# Tuning a minibinder against methylmalonyl-CoA epimerase

The target is a bacterial methylmalonyl-CoA epimerase, an enzyme that interconverts the two epimers of methylmalonyl-CoA. Its binding site for our minibinder is a stretch of strands bordered by helices and loops, with hydrophobic patches among charged side chains.

Target sequence: MKKIEHIGIAVKDLEVSNDLFAALFGKPHYKIEAVESEGVRTSFFENGPNKIELLEPTSADSPIAKFLEKKGEGIHHIAFAVDDIEAELKRLEGEGFTILNKIPKKGADNKLVAFLHPKSTNGVLIELCQEIKP

The binder has 64 residues, forming two helices joined by an acidic loop.

Starting sequence: DEEALTTIMTAGVWAFLEAYEDDDDGDGDDGDDDELDEDFYEAFERFMDRMSRLIERLARRAAQ

Modelled complex:
């Protein structure tokens, strides 16, 4: 693994949490994006090399609403940047982690992604992401 | 923007895991249900394919 690409945090109310995290970092979020069809609104914070994403549900059917109902506010996932996702998945399987998708899938932003089951990582959903080179 | 679209897939992963556990955590078994089996991995593969196609479609709309 190379570095943390971002940390996603599930929150109930972006108006409240944007103010809280702006105070924490000493500067406001740089972007808010909503994908209404999927029920998620995201505030993006950048503090040096660190990217934090606050995730708010926009509907009761939102996957974030379901997360909040069962687990409350808190860390939703941690994403790690990797140079060779296939090699990293093979290594992690050999270490005994539960790999959800052994074949990386194309996500957004020209990246390949894979996930580890949170039960093998102390209840934290771990995402691996690799930039797709031209 | 593609950053928000990446989050959609990841949010879906948690929702899939919770829904699968609730549905597959039925009754009548002696506690054999906490191990991930071939049916789980096939279902997750189909879910990931659906999410990848959805994200591609949403990204194309945003580019128009």
């Amino acid at each position: 693994m190379k570095k943390i690409e971002h940390i996603g945090i599930a929150v109930k109310d972006l108006e409240v949490s944007n103010d809280l995290f702006a105070a924490l970092f000493g500067k406001p979020h740089y972007k808010i994006e909503a994908v209404e069809s999927e029920g998620v609104r995201t505030s993006f914070f950048e503090n040096g090399p660190n990217k934090i994403e606050l995730l708010e549900p926009t509907s009761a059917d939102s996957p974030i609403a379901k997360f909040l109902e069962k687990k409350g506010e808190g860390i939703h996932h941690i994403a790690f940047a990797v140079d060779d996702i296939e090699a990293e998945l093979k290594r992690l399987e050999g270490e005994g982690f539960t790999i959800l998708n052994k074949i990386p899938k194309k996500g957004a932003d020209n990246k390949l992604v894979a996930f580890l089951h949170p039960k093998s990582t102390n209840g934290v959903l771990i995402e691996l992401c690799q930039e797709i080179k031209p | 923007d593609e950053e928000a679209l990446t989050t959609i897939m990841t949010a879906g992963v948690w929702a899939f895991l919770e829904a699968y556990e609730d549905d597959d955590d039925g009754d009548g078994d002696d506690g054999d249900d906490d191990e991930l089996d071939e049916d789980f991995y096939e279902a997750f593969e189909r879910f990931m394919d659906r999410m990848s196609r959805l994200i591609e479609r949403l990204a194309r709309r945003a580019a128009q």

The structures and binding effects here are computed, so treat them as plausible estimates rather than measurements. Each step mutates the parent sequence, meaning the best design so far.

1. D1L, E3N and F44M alter two acids and an aromatic ring. Binder Asp1 and Glu3 form salt bridges with target Lys31, Glu3 also reaching Lys51 and Tyr30, while binder Phe44 rests on target Leu100 and Asn101. The variant is predicted to bind worse. Met44 keeps the ring's partners, but Leu1 and Asn3 only graze the target, so the lost salt bridges are a likely cost.

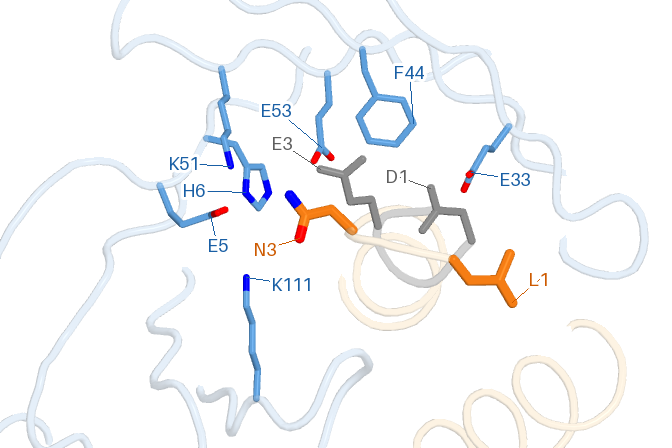
E3N and D1L near target Glu33, Phe44 and Lys51, with old side chains in gray, new ones in orange and target residues in blue. In every panel, a dashed line is a polar contact in that particular model; the text follows the consensus of the predictions, so the two can differ.

2. D1L returns with L17R and L36I. Binder Asp1 pairs with target Lys31, Leu17 covers target Leu100 and Pro118, and Leu36 meets target His117 and Lys119. The predicted effect is negative. Arg17 trades Leu100 for His117, Ile36 shifts toward target Thr98, and binder Trp14 loses its hydrogen bond to the target backbone. A charged side chain may suit this hydrophobic patch poorly.

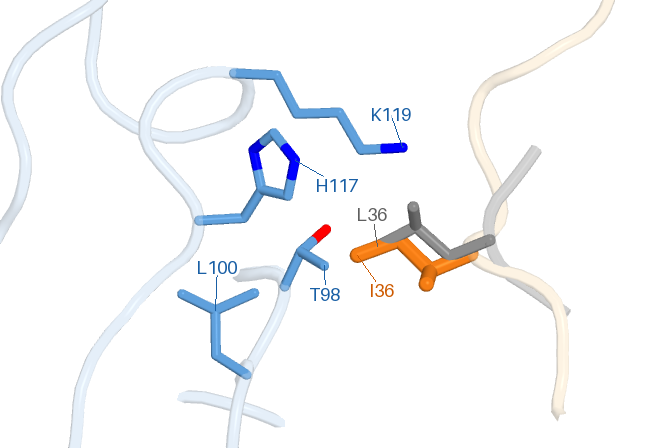
L36I beside target Thr98, His117 and Lys119.

3. E2D, L5F and F44H change residues that touch target Asp109, Val35 and the Leu100–Asn101 pair, respectively. The modelled interface deteriorates sharply. No reliable placement of the binder emerges, so contacts cannot explain the drop.

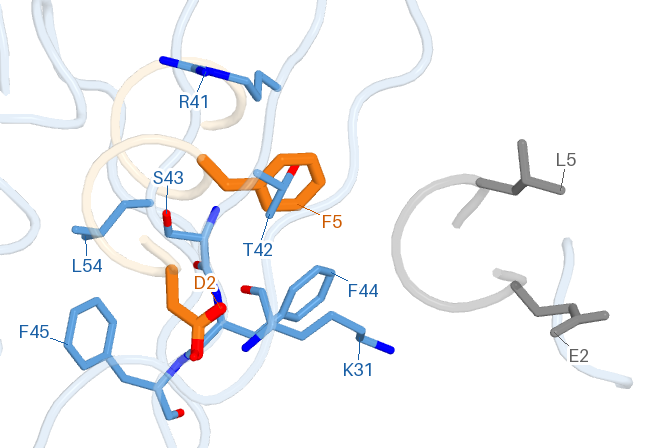
E2D and L5F overlaid on the parent's pose, near target Lys31, Arg41 and Phe44.

4. A4L and F44W enlarge residues lying against target Glu33 and Leu100, while I55V trims one against target Ala108. Together they are predicted to weaken binding. Leu4 extends to target Ala34 and Val35, and Trp44 hydrogen-bonds to the Leu100 backbone. However, the first helix loses contacts with target Leu55 and Phe115, suggesting that the added bulk disturbs its seating.

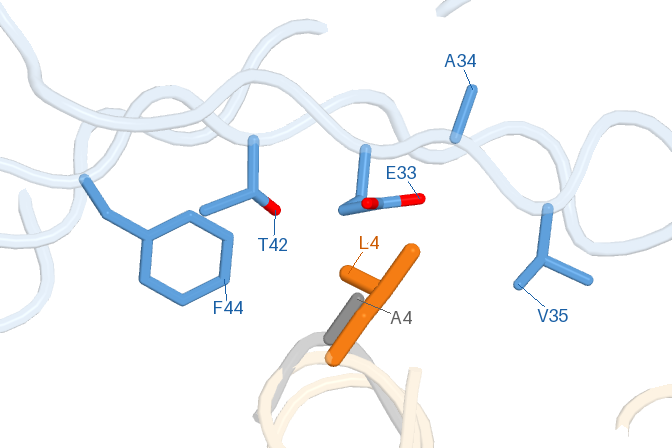
A4L beside target Glu33, Ala34 and Val35.

5. T6S, T10A and W14Y shrink three side chains in the first helix. Thr6 touches target Ala108, Thr10 hydrogen-bonds to target Glu127, and Trp14 sits among target Phe67, Lys71, His76, Pro118 and Leu125. Predicted binding is about the same. Ala10 loses the hydrogen bond but still meets target His77 and Phe115, and Tyr14 retains Phe67, His76 and Leu125. That packing is apparently enough, though the mutations are not kept.

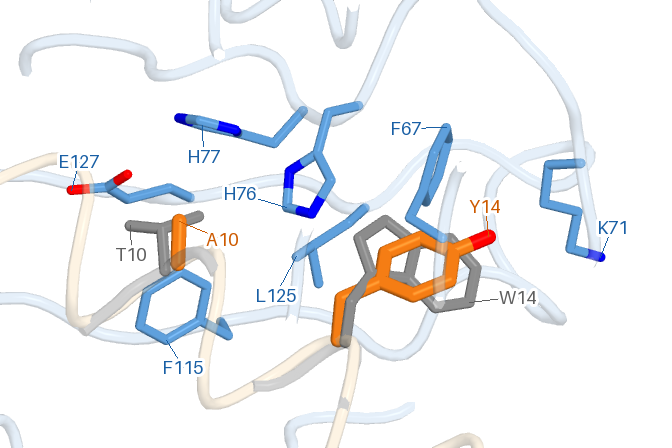
W14Y and T10A among target Phe67, His76, His77 and Phe115.

6. D1R reverses the charge facing target Lys31, while Y41F and F44W swap two rings on target Leu100. The modelled interaction gets weaker. Both rings keep that contact, but Arg1 forms no salt bridge and binder Leu17 leaves Leu100. As in step 4, Trp44 gains a hydrogen bond while the first helix loses packing, which may reflect crowding.

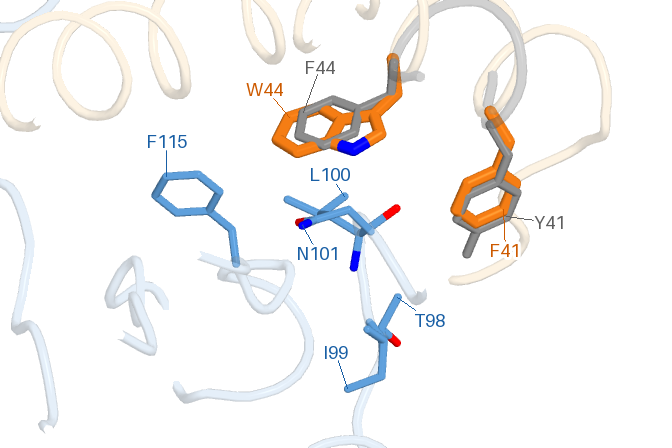
F44W and Y41F beside target Leu100, Asn101 and Phe115.

7. E2R, L17S and L58Y replace an acid beside target Asp109, a leucine on target Leu100 and Pro118, and another on target Glu38. This design is predicted to bind far worse. Ser17 touches only target His117, and Arg2 and Tyr58 make little contact. Losing the packing of both leucines probably outweighs any relief from charge repulsion.

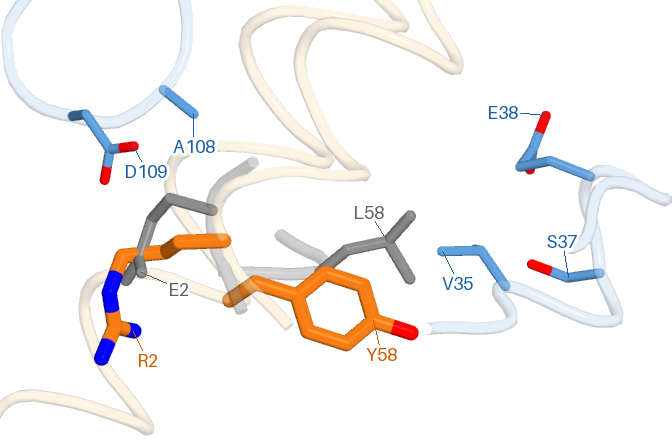
E2R and L58Y with target Val35, Glu38 and Asp109.

8. D1Y, W14Y and F44T change the partners of target Lys31, the Phe67 pocket and the Leu100–Asn101 loop. The effect on predicted binding is negative. Tyr14 finds backbone hydrogen bonds to target Gly123 and Leu125, but Thr44 no longer reaches Asn101 and Tyr1 cannot form a salt bridge. Since Tyr14 is tolerated in step 5, the other two mutations are likelier causes.

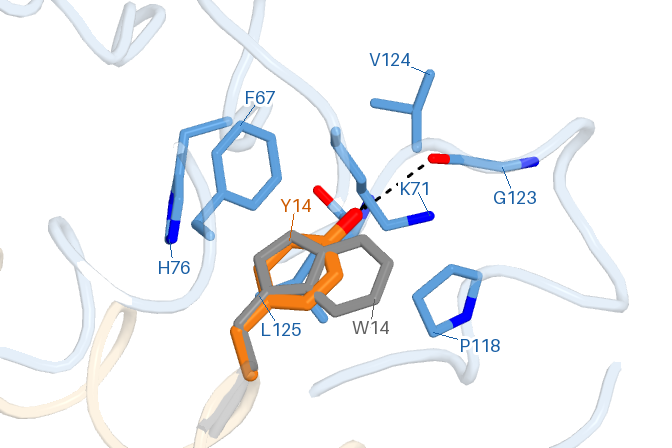
W14Y among target Phe67, His76, Gly123 and Leu125.

9. T6F, M9Y and G12H put rings on the first helix, where Thr6 meets target Ala108, Met9 meets target Phe115, and Gly12 skims target Pro63. The modelled interface deteriorates. Yet Phe6 reaches target His6, Val113 and Glu127, Tyr9 keeps Phe115, and His12 hydrogen-bonds to target Glu38. These contacts do not explain the result.

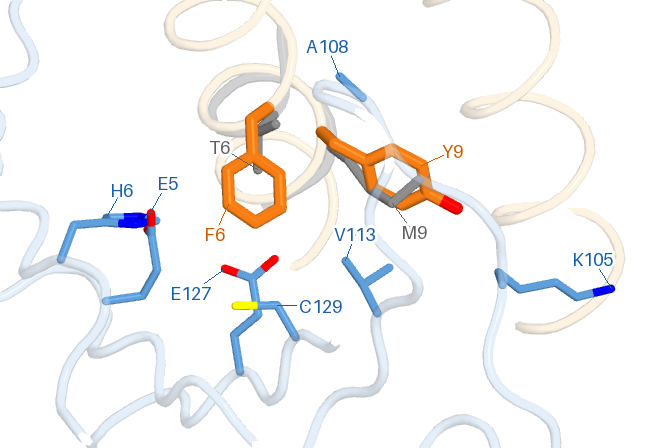
T6F and M9Y near target His6, Ala108, Val113 and Glu127.

10. A4R and L5E add charges where the binder touches target Glu33 and Val35, and F44Y adds a hydroxyl beside target Asn101. The combination is predicted to weaken binding greatly. Arg4 forms a salt bridge with Glu33 and Tyr44 a hydrogen bond with Asn101, but Glu5 leaves Val35 and binder Ile8 loses target Val40. The polar gains seem a poor exchange for hydrophobic packing.

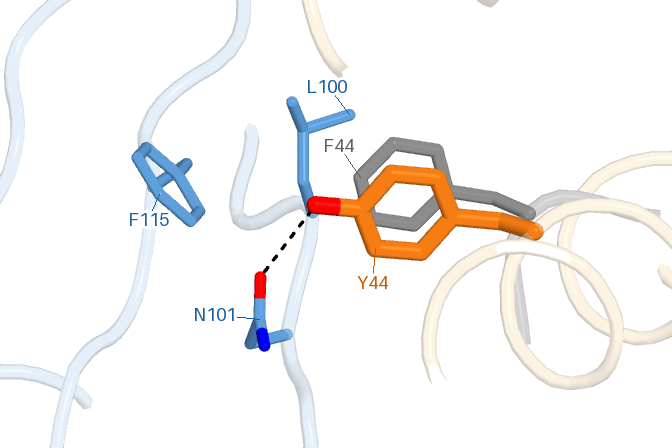
F44Y beside target Leu100, Asn101 and Phe115.

11. V13Y enlarges a residue on target Phe115 and Leu125, A15V enlarges one on target Pro63, and Y41V removes a ring from target Leu100. The modelled interaction gets much weaker. With no dependable bound structure the cause is uncertain, although the first helix may lack room for these larger side chains.

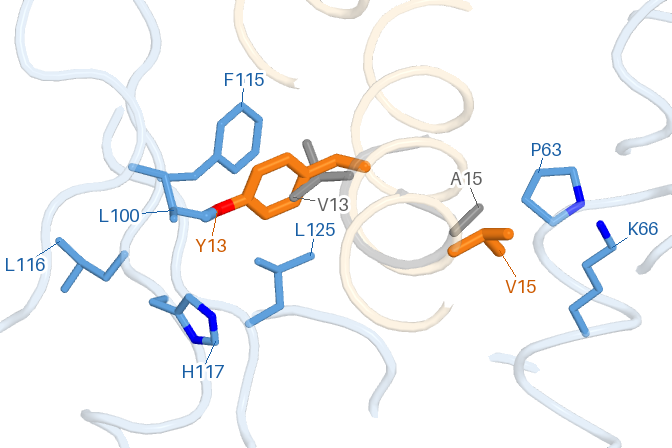
V13Y and A15V near target Pro63, Phe115 and Leu125.

12. A4I, G31L and D34V add hydrophobic side chains. Ala4 touches only target Glu33; in the binder's loop, Gly31 has no steady partner and the Asp34 backbone hydrogen-bonds to target Lys119. The variant is predicted to bind better and becomes the parent sequence. Ile4 spreads across target Glu33, Ala34, Val35, Val40 and Thr42, with a backbone hydrogen bond to Glu33. Leu31 finds target His117, while Val34 only brushes Lys119. The broader packing plausibly drives the gain, even though binder Asp1 loses its salt bridge.

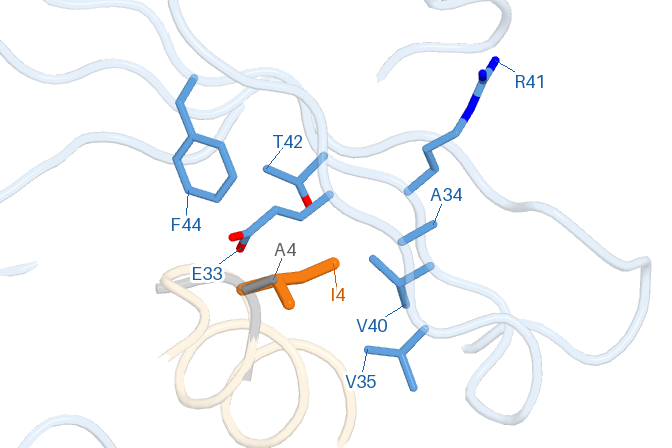
A4I among target Glu33, Val35, Val40 and Thr42.

13. E3I, W14Q and I55R replace the acid bridging target Lys31 and Lys51, the ring in the target's Phe67 pocket, and a contact with target Ala108. The predicted effect is strongly negative. Ile3 keeps only target Phe44, and Gln14 preserves the hydrogen bond to the target's His76 backbone but loses Lys71 and Pro118. Arg55 bonds to the backbone of target Lys106, apparently too little to replace the salt bridges and aromatic packing.

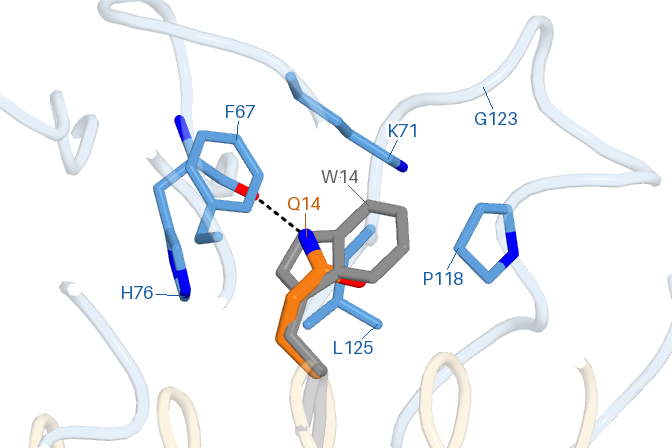
W14Q among target Phe67, Lys71, His76 and Pro118.

14. D1Q and E2P remove acids that now sit near target Asp109 and Glu33, while T6D replaces a threonine bonded to the backbone of target Ala108. The modelled interface improves, and all three mutations join the parent sequence. Gln1 hydrogen-bonds to the Asp109 backbone, Pro2 makes little contact, and Asp6 bonds to target His6. Reduced repulsion at the binder's tip may help, although Asp6 itself lies near target Glu127.

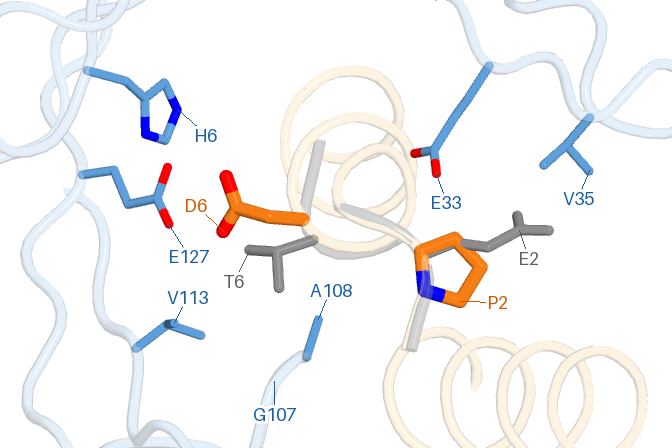
T6D and E2P with target His6, Glu33, Ala108 and Glu127.

15. L5I, T10Y and V13M revisit the first helix. Leu5 now hardly reaches target Ala108, Thr10 bonds to target Glu127, and Val13 rests on target Phe115 and Leu125. The design is predicted to bind much worse. Ile5 settles on Ala108 and the other two keep their partners, but Tyr10 also presses on target His6, and binder Gln1 and Asp6 lose the hydrogen bonds gained in step 14. The large ring may be displacing Asp6.

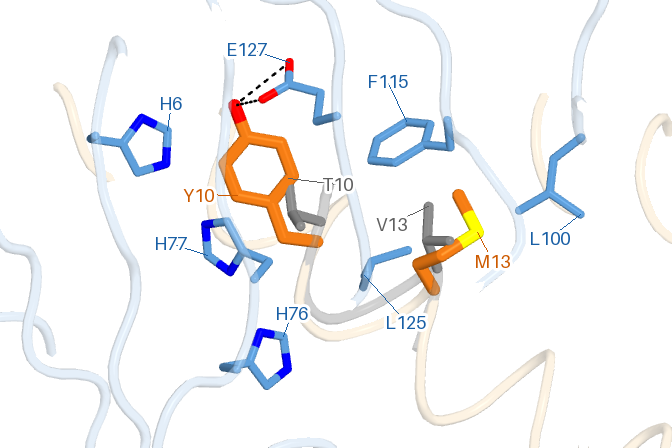
T10Y and V13M near target His6, Phe115, Leu125 and Glu127.

16. W14Y, E45D and L54R alter the ring in the target's Phe67 pocket, the acid paired with target Lys105, and a leucine on target Glu38. The modelled interaction is essentially unchanged, so the parent sequence stays. Tyr14 holds the core of the pocket, Asp45 keeps its salt bridge, and Arg54 adds one to Glu38. Binder Ile4 loses target Val35, so small gains and losses may cancel.

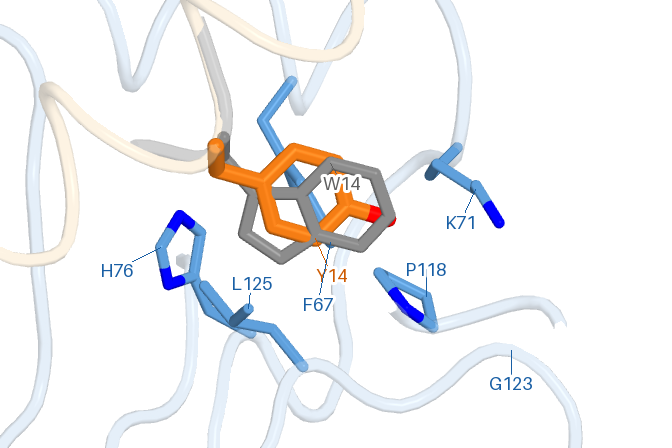
W14Y beside target Phe67, His76 and Leu125.

The best design is the one from step 14, carrying D1Q, E2P, A4I, T6D, G31L and D34V. It is predicted to bind far better than the start, with a confidently modelled interface.

Final sequence: QPEILDTIMTAGVWAFLEAYEDDDDGDGDDLDDVELDEDFYEAFERFMDRMSRLIERLARRAAQ

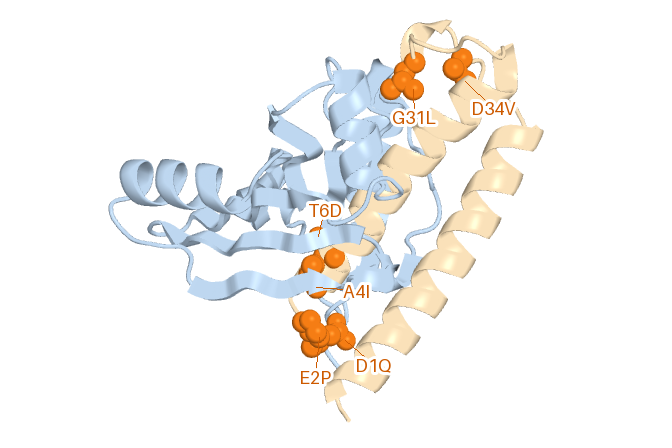
The whole final complex, with the target in pale blue, the binder in pale orange and the mutated side chains as orange spheres.

What does this target want? Mutations come in groups here, so preferences at single positions are inferences. On the binder's first helix, the predictions favor an acid at position 3 for target Lys31 and Lys51, isoleucine at 4 for the patch around target Val35 and Val40, and compact residues at 10 and 13 against target Phe115. They also favor tryptophan or tyrosine at 14 and leucine at 17. Neutral residues at 1 and 2 do well alongside aspartate at 6.

Elsewhere, the predictions favor leucine at 31 against target His117, phenylalanine at 44 on target Leu100, and an acid at 45 for target Lys105. Every variant that replaces binder Phe44 is predicted to bind worse. The models also argue against adding rings to the middle of the first helix and against trading hydrophobic packing for polar contacts.